The target was a bacterial DUF2442 domain-containing protein: MNSITVDSKIVIEPTAVRAWAEKRMVYVELSDGRIFGFPGDRFRILKEATNEQLAKVKVEVNGYALRWEELDEDITVPGVVAGHFQLPLT

The starting binder was an antibody Fv: VH: QVQLVQSGAEVKKPGASVKVSCKASGYTDTNYRMNWMRQAPGQGLEWMGWINVGTGITTYADKFQGRVTFTLDTSISTAYMELSRLRSDDTAVYYCARTVRSRKFFFRALDIWGQGTLVTVSS VL: DVVMTQSPLSLPVTLGQPASISCRSSQSYLSPFFILSLHWYLQKPGQSPQLLIYLLKNRASGVPDRFSGSGSGTDFTLKISRVEAEDVGVYYCMQSFFNLFTFGQGTKLEIK

Predicted structure:
């Protein structure tokens, strides 16, 4: 980076604008325009969820979190973007 | 006023199972997780997993997957941890502790702990 | 797997003097959410652990202001500005990550 000082909270950090699921995949539209997908089966609780339950994802905490209320599952958007998963790819 | 009271000490032989109870009192909130930890003599804390008291959904630490089971009896506000196929290195004090969701950051902390239950596994 | 490493493991301190306990995460990078998920617990002799500091720097109810938490990246610190006799016990850092918890191995604080 050049001489521009990025004071902590002005720089765009990828957050979710919306989220949805198709079968076993969770998709997230990010604030920087990317669409990001990850398998629900990479998380212990989501792996055991039905496709209907998986589809009930909500964006919370100003785009920083994905929440499945019925499953009591919270997943951070920065975490999945950084590739932090609970279970290996199958 | 919020308390977690655990069952008394247990002495078991290798190969047996143990079931520790954790009774919650003073609670009005049903949207929390009951966590289980253990602490071997002279050792540090080890997280075993949690159960959501409202939904019954569980998560087990990898080390305990297949040997530990968490259950609930909501009629008496009690959570249970059952550990099977006990070995001598399962000798420890077992703790329950609750988490509540932090609304600001949604991450969770263990704010209320039970008094601990000593389980001794010896031949 | 995340490993939390505490230092020192044993900390003898003179009453009234400051104390500092370090906690290091094996992850070389943590998002702001992962960094803020660090917590500190105190286990006094013969007692169960008690929450001391949550989300890096917030004191739990009833915790005196001589306790403070800080850190960034993989390095975190608990400080006690003036150690009192009631502070004796074992201090644990804990990181929560996607609802999984990992404790450090503990730091035993004793009055010398």
């Amino acid at each position: 980076m050049n001489s521009i000082t990025v004071d902590s909270k002005i720089v765009i950090e990828p957050t979710a604008v919306r989220a949805w699921a198709e079968k076993r995949m969770v998709y997230v539209e990010l604030s920087d325009g990317r669409i990001f997908g990850f398998p629900g089966d990479r998380f212990r609780i989501l792996k055991e969820a039905t496709n209907e339950q998986l589809a009930k994802v909500k964006v919370e905490v100003n785009g920083y979190a994905l929440r499945w209320e019925e499953l009591d599952e919270d997943i951070t958007v920065p975490g999945v973007v950084a590739g932090h998963f609970q279970l290996p790819l199958t | 006023q919020v308390q977690l009271v655990q069952s008394g000490a247990e002495v078991k032989k290798p190969g047996a199972s143990v079931k520790v109870s954790c009774k919650a009192s003073g609670y009005t909130d049903t949207n929390y997780r009951m966590n289980w930890m253990r602490q071997a003599p002279g050792q540090g804390l080890e997280w075993m997993g949690w159960i959501n008291v409202g939904t019954g959904i569980t998560t087990y630490a990898d080390k305990f997957q297949g040997r530990v089971t968490f259950t609930l009896d909501t009629s008496i506000s009690t959570a249970y941890m059952e550990l099977s196929r006990l070995r001598s290195d399962d000798t420890a004090v077992y703790y329950c502790a609750r988490t509540v969701r932090s609304r600001k950051f949604f991450f969770r902390a263990l704010d209320i702990w039970g008094q601990g239950t000593l389980v001794t596994v010896s031949s | 797997d995340v490993v939390m490493t505490q230092s020192p493991l044993s900390l003898p301190v003179t009453l009234g003097q400051p104390a500092s306990i370090s906690c290091r995460s094996s992850q070389s990078y943590l998002s702001p959410f992962f960094i803020l998920s660090l917590h500190w617990y105190l286990q006094k002799p013969g007692q169960s652990p008690q929450l001391l500091i949550y989300l890096l720097k917030n004191r739990a109810s009833g915790v005196p202001d001589r306790f403070s938490g800080s850190g960034s990246g993989t390095d975190f610190t608990l400080k006690i500005s003036r150690v009192e006799a009631e502070d004796v016990g074992v201090y644990y850092c804990m990181q929560s990550f996607f609802n999984l918890f990992t404790f450090g191995q503990g730091t035993k604080l004793e009055i010398k």

The site centred on the target's acidic D72, E73 and D74. Heavy-chain R33 and R108 formed salt bridges there, heavy-chain W50 and I57 rested against target I45, and light-chain phenylalanines covered the target around P78 and H84. Numbering is sequential along each chain. All structures and binding outcomes here came from prediction rather than measurement.

The first mutant was heavy-chain F105->P, at a CDR-H3 position with no steady target contact. According to the prediction, it bound better than the starting design, and it became the running best. The pose shifted, the proline settled against target V61 and D74, and neighbouring heavy-chain F106 gained a backbone hydrogen bond to D74. Proline restricts the backbone, so it may have held the loop in a shape suited to that strand.

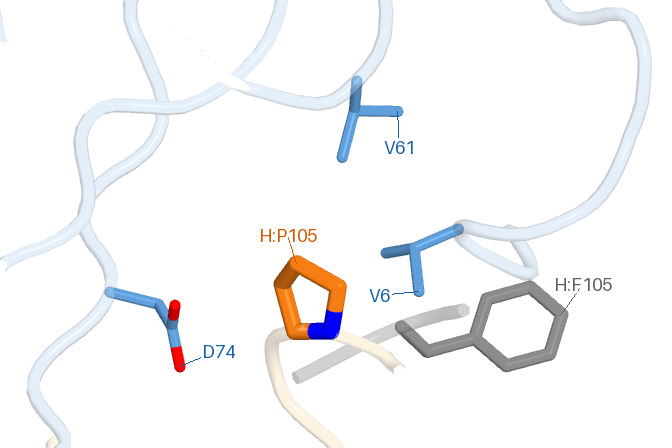
Heavy-chain F105->P near target V6, V61 and D74, with the old binder overlaid on the new pose, the old side chain gray, the new one orange and target residues blue. These views use one predicted model apiece and draw its polar contacts as dashes; only those that persist from model to model count as bonds in the text.

Next, heavy-chain I57->L was paired with light-chain N99->I. In CDR-H2, I57 now lay against target E48, while N99 in CDR-L3 touched target I45 and hydrogen-bonded to E73. Predicted binding was far weaker than in the running best, with no reliable pose. An isoleucine side chain cannot make that hydrogen bond, but either substitution could have been responsible.

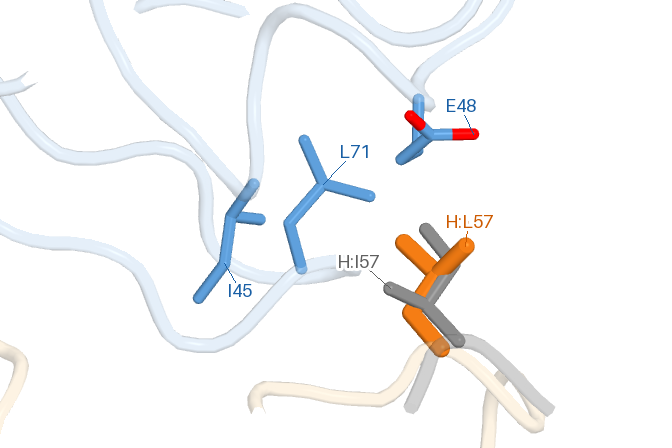
Heavy-chain I57->L beside target I45, E48 and L71.

Light-chain F34->R replaced a CDR-L1 ring that leaned on target H84. Introducing it weakened modelled binding sharply and left the complex uncertain. A long, positively charged side chain was probably a poor fit there.

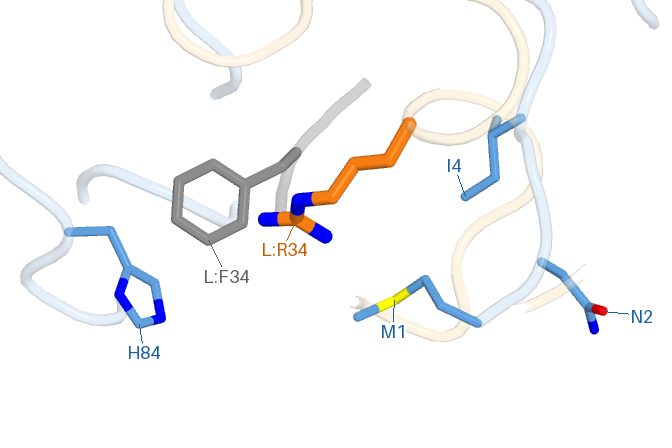
Light-chain F34->R overlaid on the earlier pose, near target M1, N2, I4 and H84.

Heavy-chain K104->S changed a CDR-H3 residue with no consistent partner on the target. The computed outcome was strongly negative, and no pose could be trusted. The contacts did not explain this, though the lysine's charge may have helped at a distance against an acidic surface.

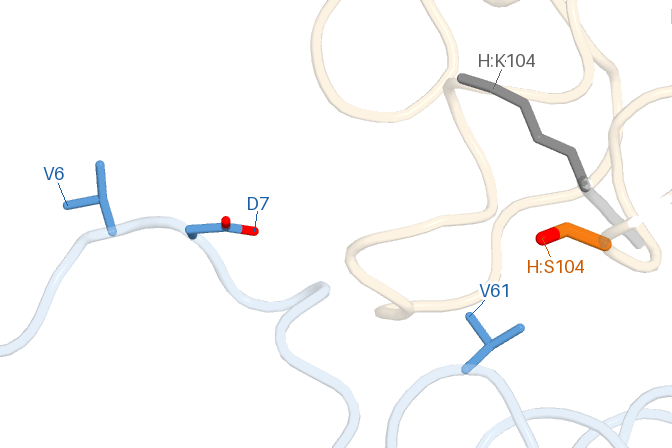
Heavy-chain K104->S near target V6, D7 and V61.

Another mutant combined heavy-chain N31->H and K104->E with light-chain Y29->E and F98->I. Only F98, in CDR-L3, had engaged the target, through packing and a backbone hydrogen bond at Q86. The predicted effect was highly unfavorable, with no dependable pose. The acidic target may have repelled the added glutamates, but the causes could not be separated.

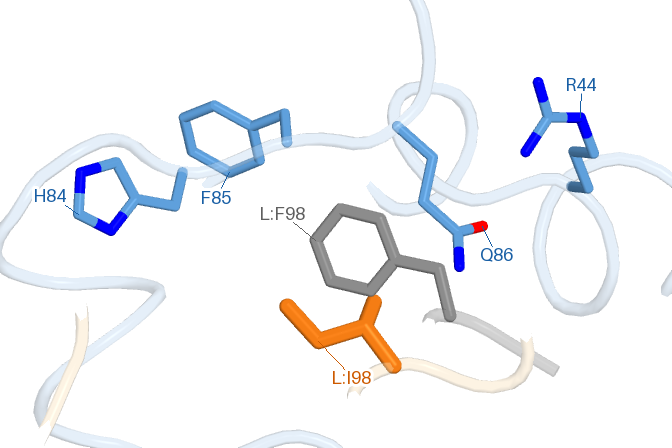
Light-chain F98->I with target R44, H84, F85 and Q86.

Light-chain F33->Q and F34->H came together. Both rings had touched target H84, and F33 also lay against P78, G79 and A82, with a backbone hydrogen bond to T76. The prediction had this mutant binding worse than the running best. In a shifted pose, Q33 met target Y64, H34 found no steady partner, and heavy-chain F106 left target I75. Lost nonpolar packing was a plausible cause.

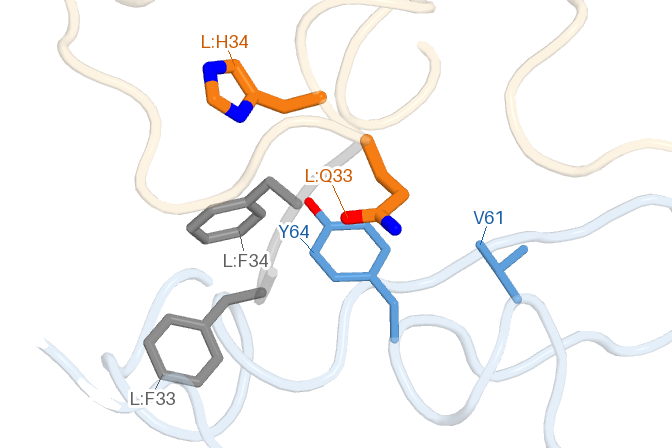
Light-chain F33->Q and F34->H near target V61 and Y64, with the old binder overlaid on the new pose.

Heavy-chain I57->Y put an aromatic ring where isoleucine had rested on target E48. Modelled binding was much weaker than in the running best. No convincing pose emerged, perhaps because the ring was too bulky beside that helix.

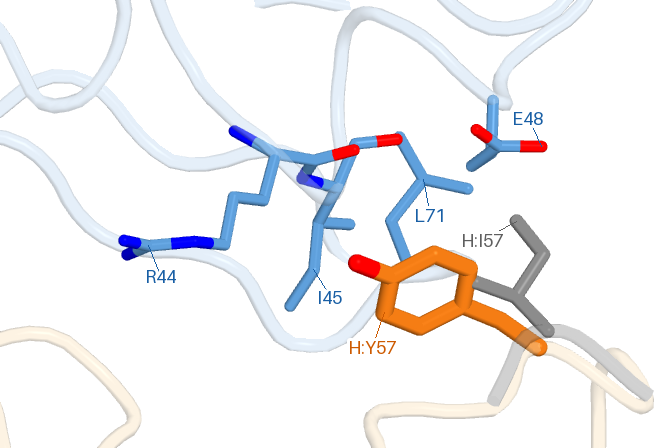
Heavy-chain I57->Y overlaid on the earlier pose, with target R44, I45, E48 and L71.

Light-chain F34->E and F98->Q replaced the rings touching target H84 and Q86, respectively. With both introduced, predicted binding stayed about the same, and neither was kept. The pose moved and E34 had no steady contact, while Q98 still lay against target Q86 and made a backbone hydrogen bond to R44. Neither ring seemed indispensable.

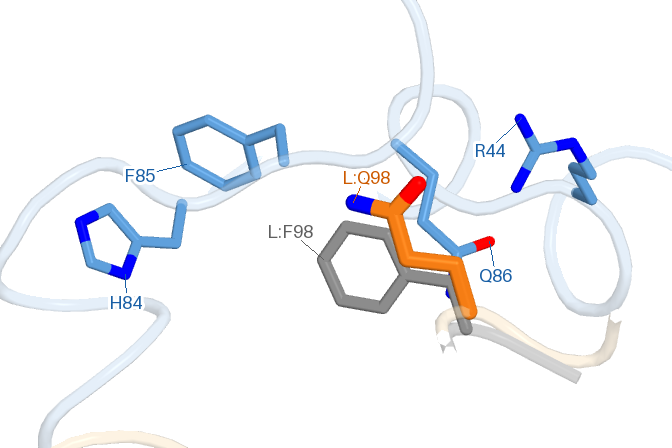
Light-chain F98->Q with target R44, H84, F85 and Q86.

Heavy-chain R33->K and R108->K were then joined by light-chain S28->R and N99->R. Both original arginines held target D72 by salt bridges and hydrogen bonds to its backbone, and R108 also paired with D74. N99 contacted target I45 and E73, whereas S28 had no regular partner. The computed result was strongly negative, with no reliable pose. A disturbed polar network around target D72 and E73 was one possible reason.

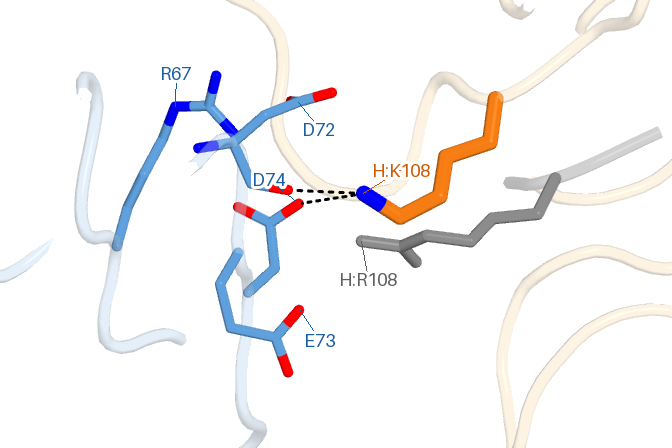
Heavy-chain R108->K with target R67, D72, E73 and D74.

Light-chain Y29->F removed a hydroxyl from a CDR-L1 residue with no lasting target contact. The predicted effect was unfavorable. Phenylalanine made no steady contact either, so the interface offered no explanation.

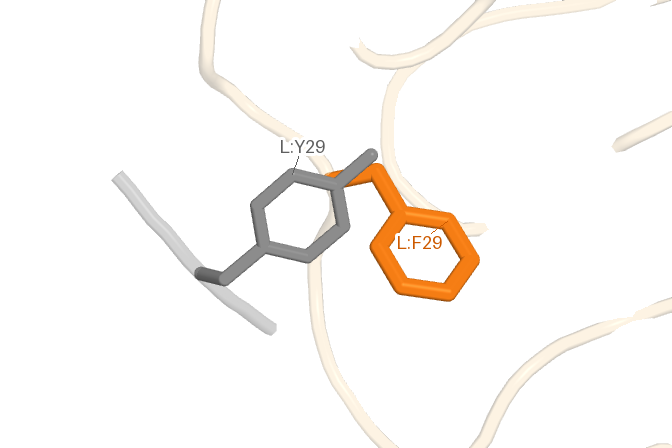
Light-chain Y29->F with the old binder overlaid on the new pose and no target residue close enough to draw.

Heavy-chain P105->D came with light-chain S28->E, L56->H and L100->W. P105 had sat against target V61 and D74, L100 only grazed target R44, and the other two lacked steady contacts. According to the prediction, this mutant bound far worse than the running best, and its placement was uncertain. Aspartate near target D74 could have been repelled, although it was not tested alone.

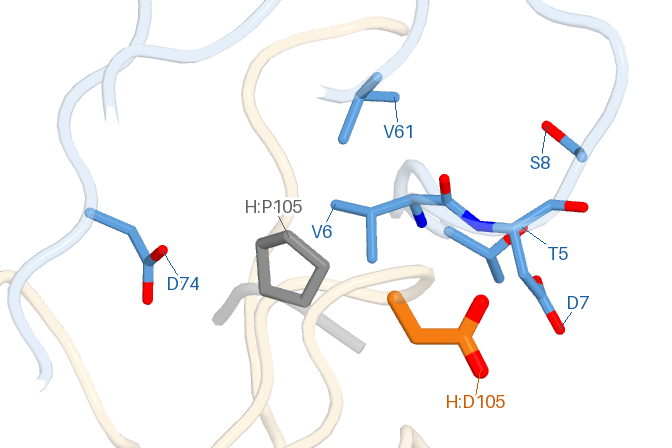
Heavy-chain P105->D overlaid on the earlier pose, near target V6, D7, V61 and D74.

Heavy-chain N31->S and I57->K altered a CDR-H1 residue without a steady partner and the isoleucine on target E48. Computed binding was far weaker than in the running best. Lysine might have been expected to pair with E48, but no trustworthy pose supported that.

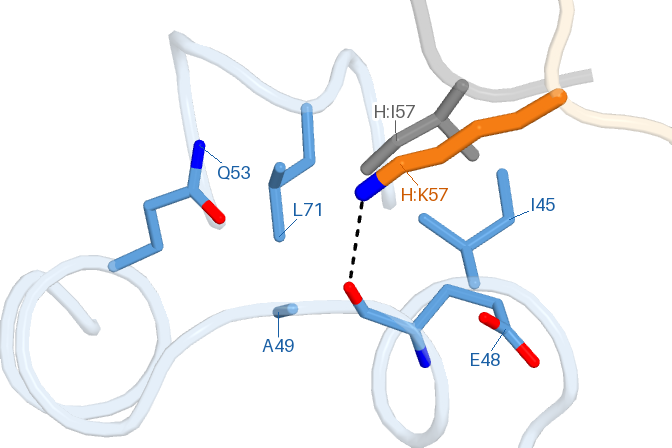
Heavy-chain I57->K with target I45, E48, A49, Q53 and L71.

Light-chain F98->Q returned, now with light-chain S96->A. F98 contacted target Q86, while S96 had no stable contact. Introducing the pair improved predicted binding, and both were carried forward. Q98 again touched target Q86 and made a backbone hydrogen bond to R44. Elsewhere, heavy-chain N31 hydrogen-bonded to the backbone of target E69, and light-chain P32 reached target I12 and P78. A96 had no steady contact, so any contribution from it was probably indirect.

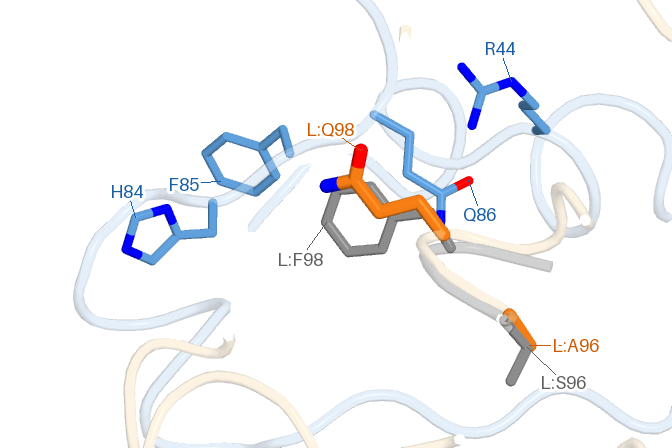
Light-chain F98->Q and S96->A with target R44, H84, F85 and Q86.

Heavy-chain R108->K was next combined with light-chain F33->I, F34->E and N99->T. R108 had bridged target D72 and D74 close to the like-charged R67, the rings covered the target around H84, and N99 met target I45 and E73. The computed outcome was positive, making this the running best.

In the shifted pose, K108 kept the arginine's contacts, and T99 touched target I45 and hydrogen-bonded to Q86. I33 had no steady partner, and E34 just brushed target V61. Heavy-chain R33 and D62 gained salt bridges to target E73 and R44, respectively, and heavy-chain R103 gained a backbone hydrogen bond to target R67. These polar gains may have outweighed the lost aromatic packing, though no single substitution could take the credit.

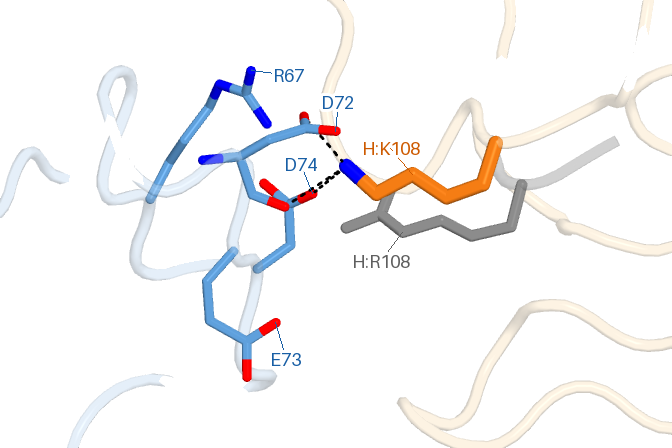
Heavy-chain R108->K beside target R67, D72, E73 and D74.

Heavy-chain I57->N made the side chain against target E48 polar. The modelled effect was highly unfavorable. Asparagine merely skimmed target L71, and heavy-chain R103 lost its bond to target R67, although light-chain T99 gained one to target E73. With leucine, tyrosine and lysine also appearing in poorer mutants, isoleucine's particular nonpolar shape seemed to matter.

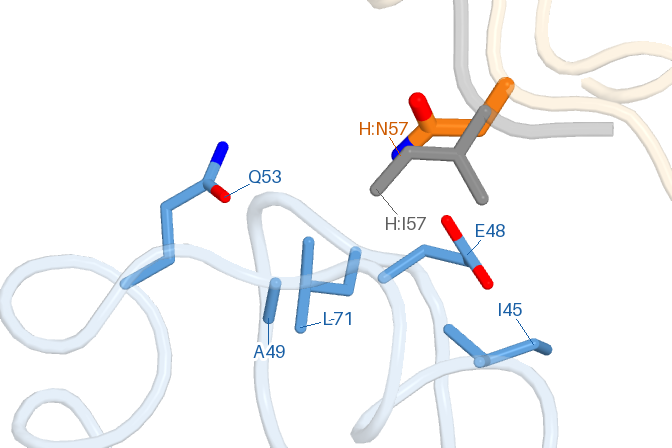
Heavy-chain I57->N with target I45, E48, A49, Q53 and L71.

Heavy-chain R103->A shortened a CDR-H3 residue that lay along target E69, formed a salt bridge with it and made a backbone hydrogen bond to R67. The mutant was predicted to bind far worse than the running best. Alanine scarcely reached target R67, heavy-chain F106 left target I75, and light-chain L30 and P32 left target I10 and V61. The salt bridge had probably helped to seat the wider interface.

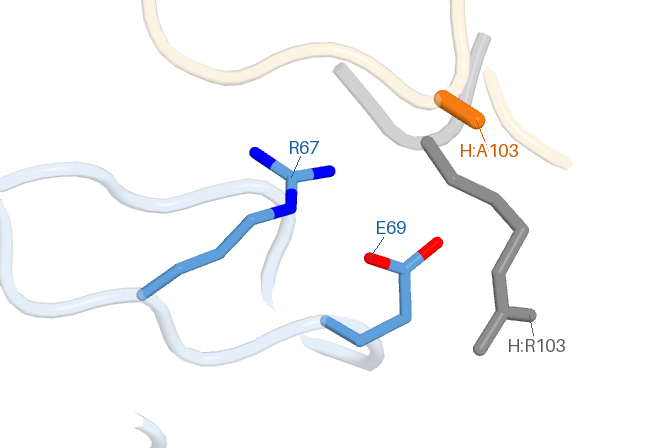
Heavy-chain R103->A with target R67 and E69.

The best design overall carried heavy-chain F105->P and R108->K with light-chain F33->I, F34->E, S96->A, F98->Q and N99->T. It had a confidently modelled interface and was predicted to bind far better than the start: VH: QVQLVQSGAEVKKPGASVKVSCKASGYTDTNYRMNWMRQAPGQGLEWMGWINVGTGITTYADKFQGRVTFTLDTSISTAYMELSRLRSDDTAVYYCARTVRSRKPFFKALDIWGQGTLVTVSS VL: DVVMTQSPLSLPVTLGQPASISCRSSQSYLSPIEILSLHWYLQKPGQSPQLLIYLLKNRASGVPDRFSGSGSGTDFTLKISRVEAEDVGVYYCMQAFQTLFTFGQGTKLEIK

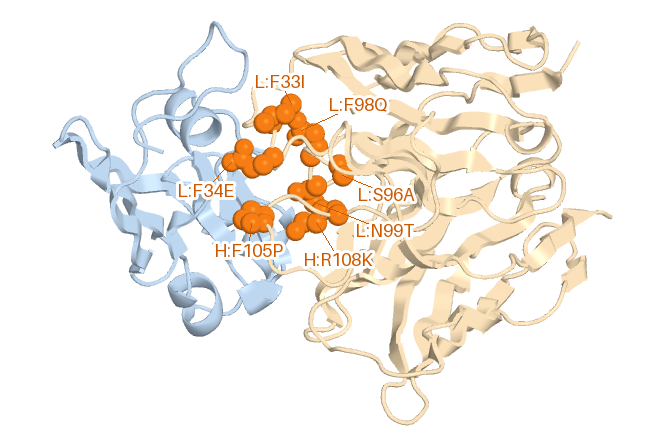
The final complex, with the target pale blue, the binder pale orange and side chains that differ from the start as orange spheres.

Against this target, the predictions favored positive side chains facing its acids: heavy-chain R33 and K108 at target D72 to D74, and heavy-chain R103 at target E69. They also favored nonpolar packing from heavy-chain W50 on target I45, I57 on target E48, P105 around target V61, and F106 along target D74 to T76. Light-chain L30, P32 and I35 supplied aliphatic contacts around target V6, V61 and Y64, while the small, polar light-chain T99 reached target Q86. The predictions argued against replacing heavy-chain I57, removing the charge of heavy-chain R103 or K104, putting arginine at light-chain position 34, or taking the hydroxyl from light-chain Y29.